Nanobody substitutions at the SdhE interface

The starting design is a 126-residue nanobody (VHH) modelled against a mostly helical face of SdhE, an FAD assembly factor from Gammaproteobacteria. All structures and binding effects here are computed and would need to be confirmed by experiment.

Target sequence: MRTATRSARLRWMCRRGMKELDVLLEAFLEDHGAALEAGGWPQFEEFLQEEDDRLWAWIQGQVRPPEERYQELLEALHGRA

Starting nanobody: QVQLQESGGGLVQAGGSLRLSCAASGSDFSRDNMGWYRQAPGKEREFVAGIAYDGDTVYADSVKGRFTISRDNAKNTVYLQMNSLKPEDTAVYYCAVRVLRSLSGGSDTYDRRLYWGQGTQVTVSS

Predicted complex (target, then binder):
Amino acid sequence: MRTATRSARLRWMCRRGMKELDVLLEAFLEDHGAALEAGGWPQFEEFLQEEDDRLWAWIQGQVRPPEERYQELLEALHGRA
Amino acid sequence: QVQLQESGGGLVQAGGSLRLSCAASGSDFSRDNMGWYRQAPGKEREFVAGIAYDGDTVYADSVKGRFTISRDNAKNTVYLQMNSLKPEDTAVYYCAVRVLRSLSGGSDTYDRRLYWGQGTQVTVSS
Repeated sequence: MRTATRSARLRWMCRRGMKELDVLLEAFLEDHGAALEAGGWPQFEEFLQEEDDRLWAWIQGQVRPPEERYQELLEALHGRA
Repeated sequence: QVQLQESGGGLVQAGGSLRLSCAASGSDFSRDNMGWYRQAPGKEREFVAGIAYDGDTVYADSVKGRFTISRDNAKNTVYLQMNSLKPEDTAVYYCAVRVLRSLSGGSDTYDRRLYWGQGTQVTVSS
């Protein structure tokens, strides 16, 4: 299975229907595309399984995620500036 | 209970066309992402094409320009039009739906919600 398939699948998984979240996720895919193709961020697909409300609450800092390994991902989502 | 039923597979000569259908039931998926994966013998299942809730589409590089995904929300159905088929396209094709909401209540809000059909065989002869 080629890594190029991950990129297309991730673009599909990141389309959620909440505009603010879609913008952040698309930016993450752009900023970290090379790392993702190399197998980096192995927790990302699991993170994307969560409901939009929950993801947004974690991103906004209102609720701490149950998975410690999501902290690095949340920092990357915020650190793109 | 969510069920996905693929149809439209079969045997076709290289260069030919097939149209796969996937009828979903158990919920209204008009606001969810739908897609297709495939698995050839001895290989891992791979992403083929996806269509988002808003109609946006993505394709694996190996099928771009040849395959077209579409959906009919009134029928809760996703389609894969496969043109210019090659022997390398031979595989079992699986419909998939990604549901980002709880279908069974709050206790399973952290569960992954990727639903699969049973698959339909596509065989492309040279």

Residues are numbered sequentially along each chain, not by an antibody scheme. Target W12 is surrounded by nanobody N33 and M34 in CDR1, Y37 and F47 in the framework, V58 in CDR2 and R98 in CDR3. The nanobody's A52 and Y53 lie against target R15, which forms a salt bridge with nanobody D54. In CDR3, L100 rests on target R16 and Y110 reaches target E50 and R54. Each candidate is built from and compared with the parent, the best design up to that point, and all substitutions are in the nanobody.

The first candidate combines G35→R in CDR1 with R101→I and Y110→F in CDR3, and predicted affinity falls sharply. No reliable pose is found. G35 only grazes target W12, where a long, charged arginine may not fit, and R101 has no stable target contact. Phenylalanine lacks the hydroxyl with which Y110 can hydrogen-bond to target R54. The loss cannot be assigned to any one change.

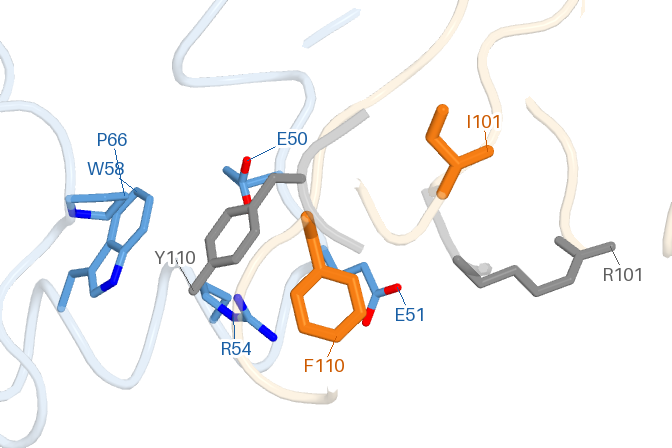
Y110→F and R101→I, overlaid on the parent's pose near target E50, E51 and R54, with old side chains gray, new ones orange and target residues blue. The close-ups each come from a single predicted structure, whose polar contacts are dashed; the text counts only contacts that most of the models share.

With A52→M and Y53→F in CDR2 and R113→K in CDR3, predicted affinity increases. Alanine touches only target R15, while the longer methionine also reaches W12, plausibly filling nonpolar space between them. F53 keeps tyrosine's packing on target R15, R16 and G17 but gives up a hydrogen bond to D22. Position 113 just brushes target Q49 with either side chain. All three substitutions pass into the new parent.

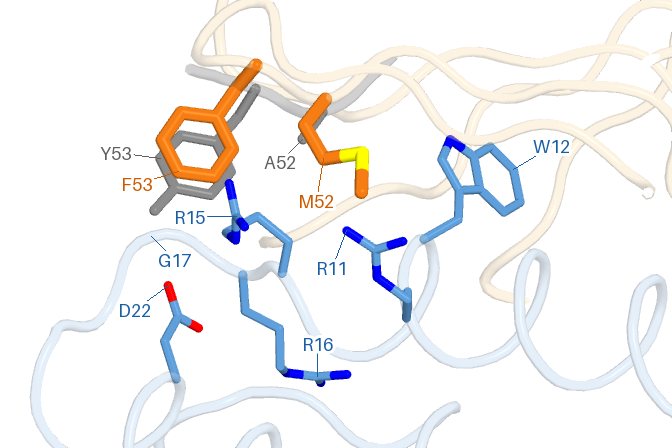
A52→M and Y53→F beside target W12, R15, R16, G17 and D22.

The reversion M52→A, made alone, is predicted to bind much worse. The parent's methionine packs on target W12 and R15, and without it the model cannot place the nanobody with confidence. Its reach therefore appears important in this background, although the starting design, with tyrosine next door, does hold a pose with alanine.

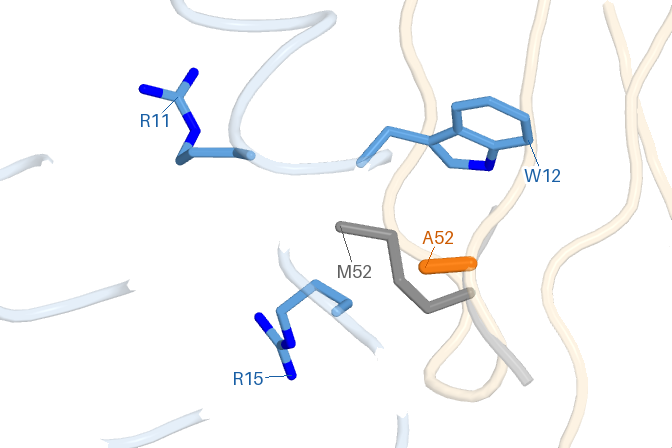
M52→A near target R11, W12 and R15.

For G50→M, I51→V and M52→Q, all in CDR2, the predicted effect is strongly negative. G50 and I51 make only glancing contact with target W12, and the candidate has no dependable pose. Glutamine puts a polar amide where methionine packs on W12 and R15, and a side chain at 50 may crowd the site, but these effects are not separated.

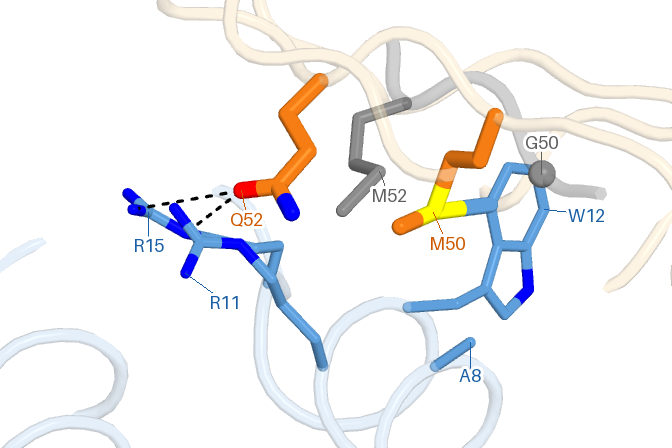
M52→Q and G50→M near target A8, R11, W12 and R15.

V58→L in CDR2 lowers predicted affinity by a large margin. In the parent, valine sits against A8 and R11 of the target helix, whereas leucine yields no convincing complex. Both are hydrophobic, so the difference probably lies in size or branching.

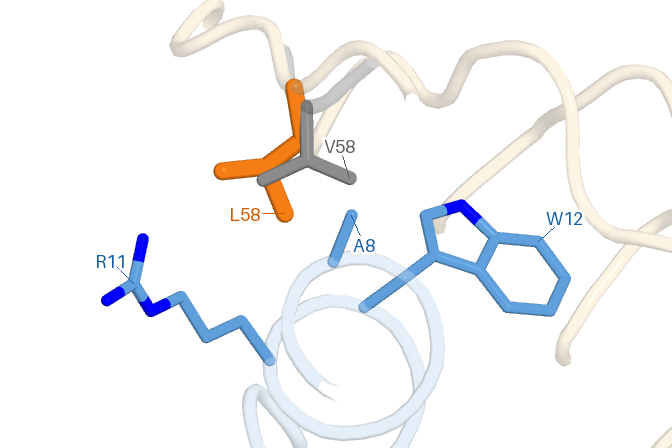
V58→L beside target A8, R11 and W12.

The next candidate carries G50→K, D56→Y and Y59→E in CDR2 and is predicted to bind far worse. Its placement is uncertain. Tyrosine cannot keep the salt bridge from D56 to target R15, and lysine brings bulk and charge close to target W12. Y59 has only slight contact with target A8. The first two changes are plausible causes, though neither is tested alone.

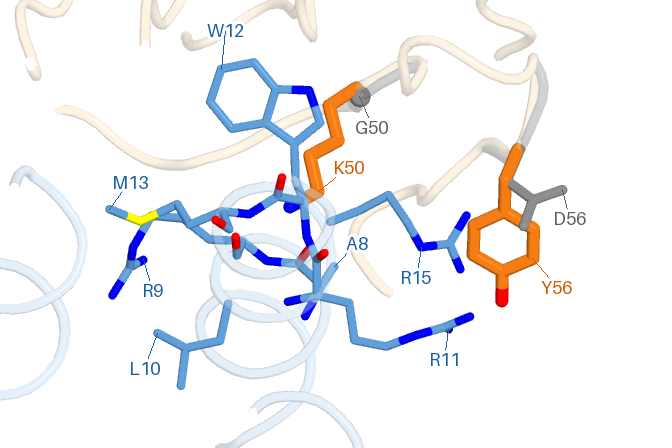
D56→Y and G50→K, overlaid on the parent's pose near target A8, R11, W12 and R15.

When N33→R in CDR1, I51→M in CDR2 and L114→A in CDR3 are combined, predicted affinity decreases steeply. No clear binding mode remains. N33 packs on target W12 and hydrogen-bonds to the backbone of W12 and R15, a geometry that the much longer arginine is unlikely to reproduce. Alanine also removes most of the side chain that L114 lays on W12, while I51 is marginal to the interface. Their separate contributions are unknown.

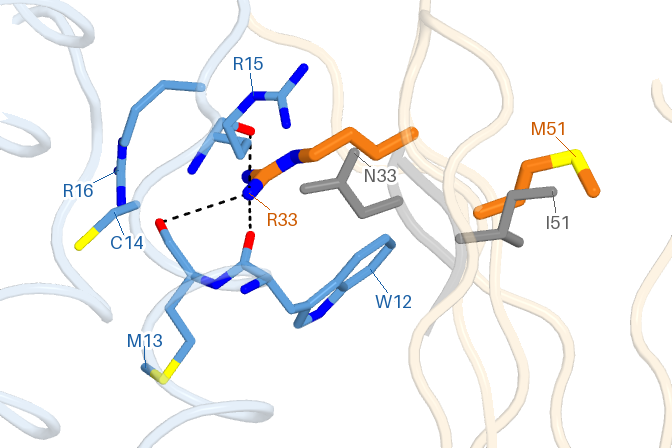
N33→R and I51→M near target W12, M13, R15 and R16.

G50→V in CDR2, with A96→N and L100→V in CDR3, has a large negative predicted effect. G50 and A96 are small residues at the fringe of target W12, and both become larger. L100, which packs on target R16, becomes shorter. Crowding or lost reach could be responsible, but there is no trustworthy pose to distinguish them.

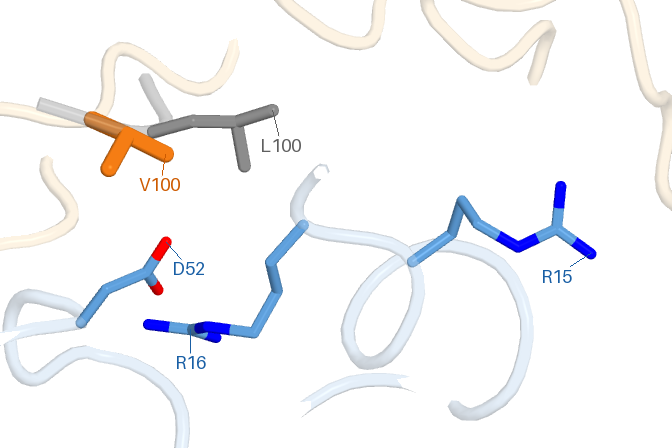
L100→V, overlaid on the parent's pose near target R15, R16 and D52.

With V58→G alone, predicted affinity falls a long way. Glycine removes the CDR2 side chain that meets target A8 and R11, and the pose becomes unreliable. Together with the leucine result, this suggests a close fit for valine.

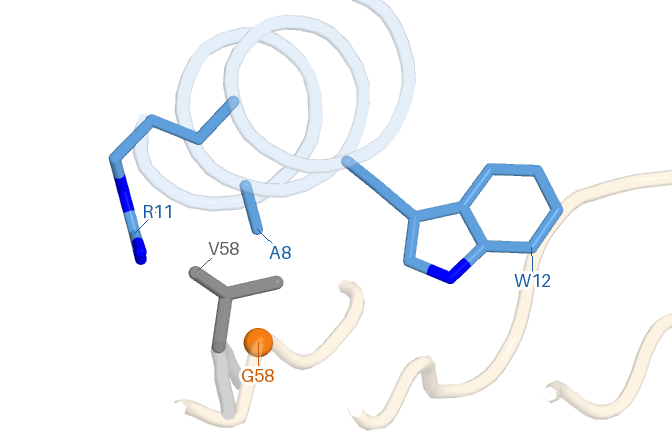
V58→G beside target A8, R11 and W12.

The single CDR1 substitution N33→D is predicted to bind much worse, and gives no well-defined complex. Aspartate has nearly the shape of asparagine but lacks its hydrogen-bond-donating amide. If N33 donates to backbone carbonyls of target W12 and R15, a carboxylate would be a poor replacement, even among the target's arginines.

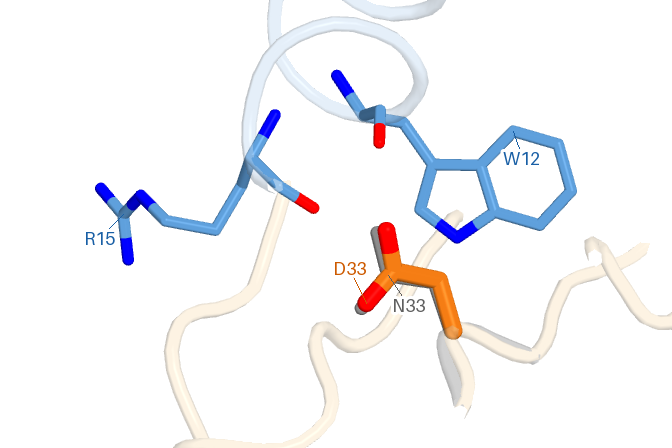
N33→D, overlaid on the parent's pose beside target W12 and R15.

Y59→G in CDR2 leaves predicted affinity about the same. Either residue only skims target A8, so the ring seems to add little at the interface. The parent keeps Y59.

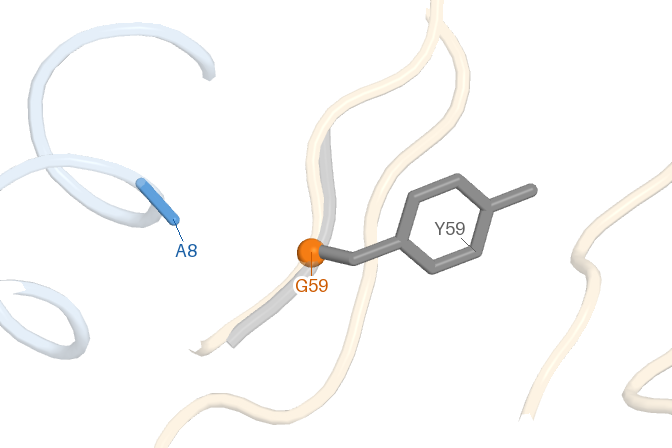
Y59→G near target A8.

After F53→S in CDR2, predicted affinity decreases. The phenyl ring lies across target R15, R16 and G17, and the serine candidate cannot be placed reliably. A small polar side chain probably cannot cover this stretch as an aromatic ring does.

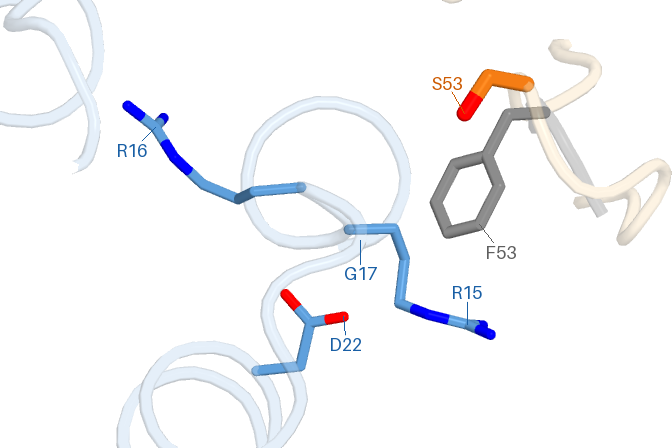
F53→S near target R15, R16, G17 and D22.

R112→T in CDR3 is predicted to bind better. Arginine scarcely meets target Q49, whereas threonine hydrogen-bonds to the Q49 backbone and packs on E50 and E51. A short polar side chain appears to settle against this acidic patch more readily, despite the loss of a complementary charge. This candidate becomes the parent.

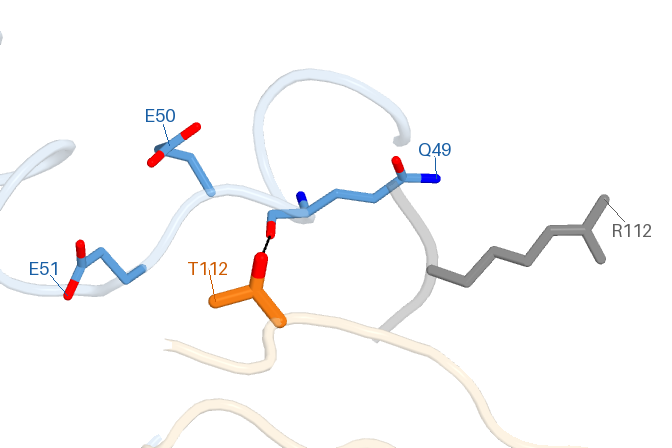
R112→T near target Q49, E50 and E51, with the previous nanobody overlaid on the new pose.

For R98→F, also in CDR3, the predicted effect is positive. Arginine packs on target W12 and M13 and hydrogen-bonds to the L48 backbone, but its charge lies close to target R16. Phenylalanine gives up that bond, keeps the packing and adds contact with R16, probably benefiting from the removal of repulsion. Nearby contacts shift too. Nanobody T112 loses its bond to target Q49, both T112 and Y110 stop packing on target E51, and K113 now packs on Q49 while bringing its own charge near R16. F98 is carried forward.

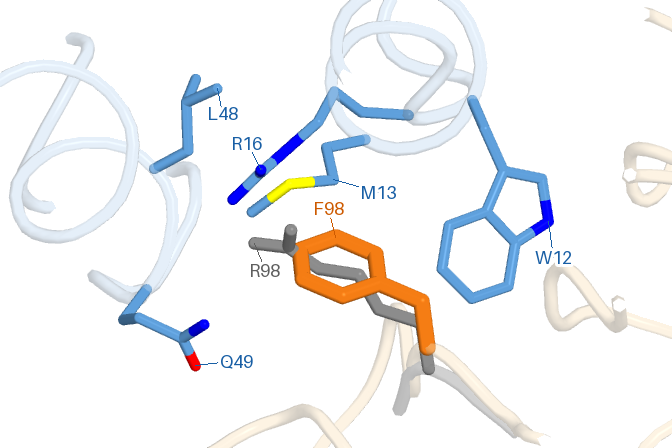
R98→F among target W12, M13, R16, L48 and Q49.

S102→R in CDR3 makes little difference to predicted affinity. Serine has no persistent target contact, while arginine packs on target E51 and forms a salt bridge with it. The new contacts do not explain the flat result, and S102 stays.

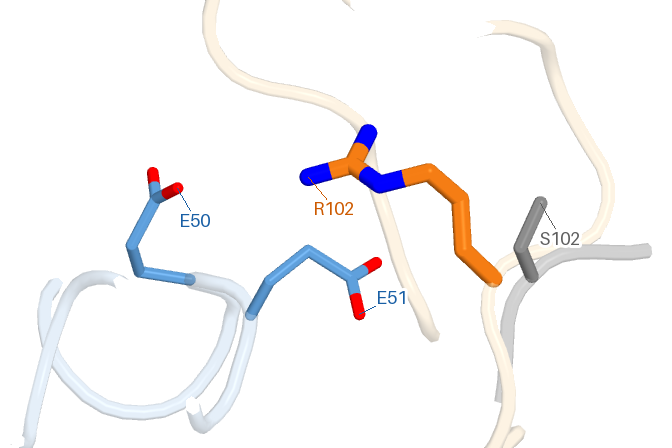
S102→R near target E50 and E51.

With N33→E in CDR1 and F53→D and V58→G in CDR2, predicted affinity drops heavily. No credible pose survives. The changes replace the amide that bonds to the target backbone, the ring on target R15 and G17, and the valine on target A8 and R11. Each position has already proved sensitive alone, and the added acids evidently do not compensate.

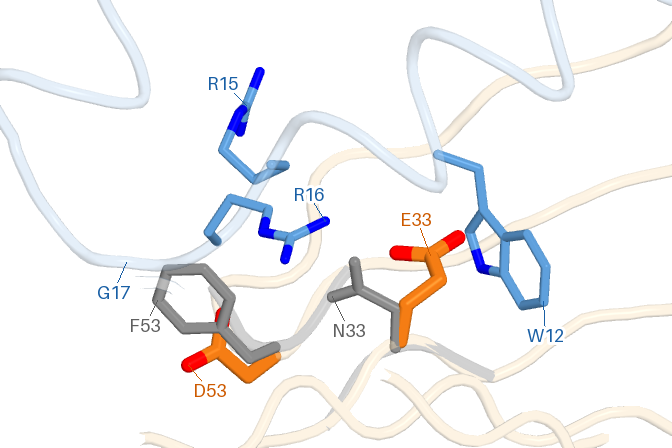
N33→E and F53→D, overlaid on the parent's pose near target W12, R15, R16 and G17.

The best design overall carries A52→M, Y53→F, R98→F, R112→T and R113→K. It is predicted to bind far better than the start, with moderate confidence in the modelled interface.

Final nanobody: QVQLQESGGGLVQAGGSLRLSCAASGSDFSRDNMGWYRQAPGKEREFVAGIMFDGDTVYADSVKGRFTISRDNAKNTVYLQMNSLKPEDTAVYYCAVFVLRSLSGGSDTYDTKLYWGQGTQVTVSS

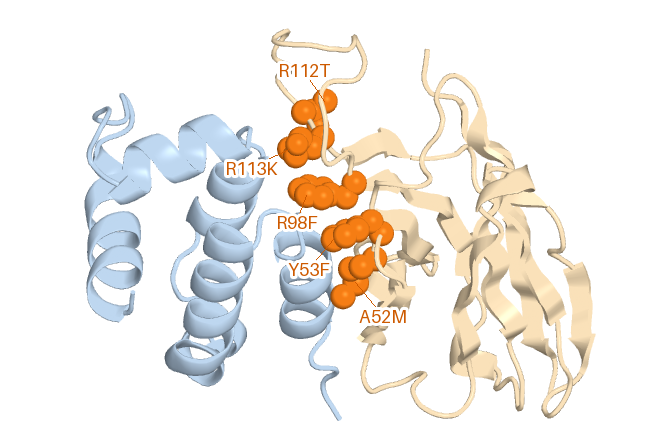
The final complex, with the target pale blue, the nanobody pale orange and side chains that differ from the start as orange spheres.

The predictions favor a close, largely nonpolar fit around target W12 and the neighboring arginines. On the nanobody, that means an amide at 33, methionine at 52, an aromatic ring at 53, valine at 58 and phenylalanine rather than arginine at 98. Y37, F47, L100 and L114 add packing, and D54 and D56 pair with target R15, though none of these is tested alone. Near target Q49 to E51, threonine is preferred to arginine at nanobody position 112, and an extra salt bridge from 102 brings no predicted gain.

The changes to avoid in the nanobody are an acid at 33, small side chains at 52 or 53, and either leucine or glycine at 58. Enlarging G35, G50 or A96 beside target W12 also looks risky, although that evidence comes only from combined substitutions.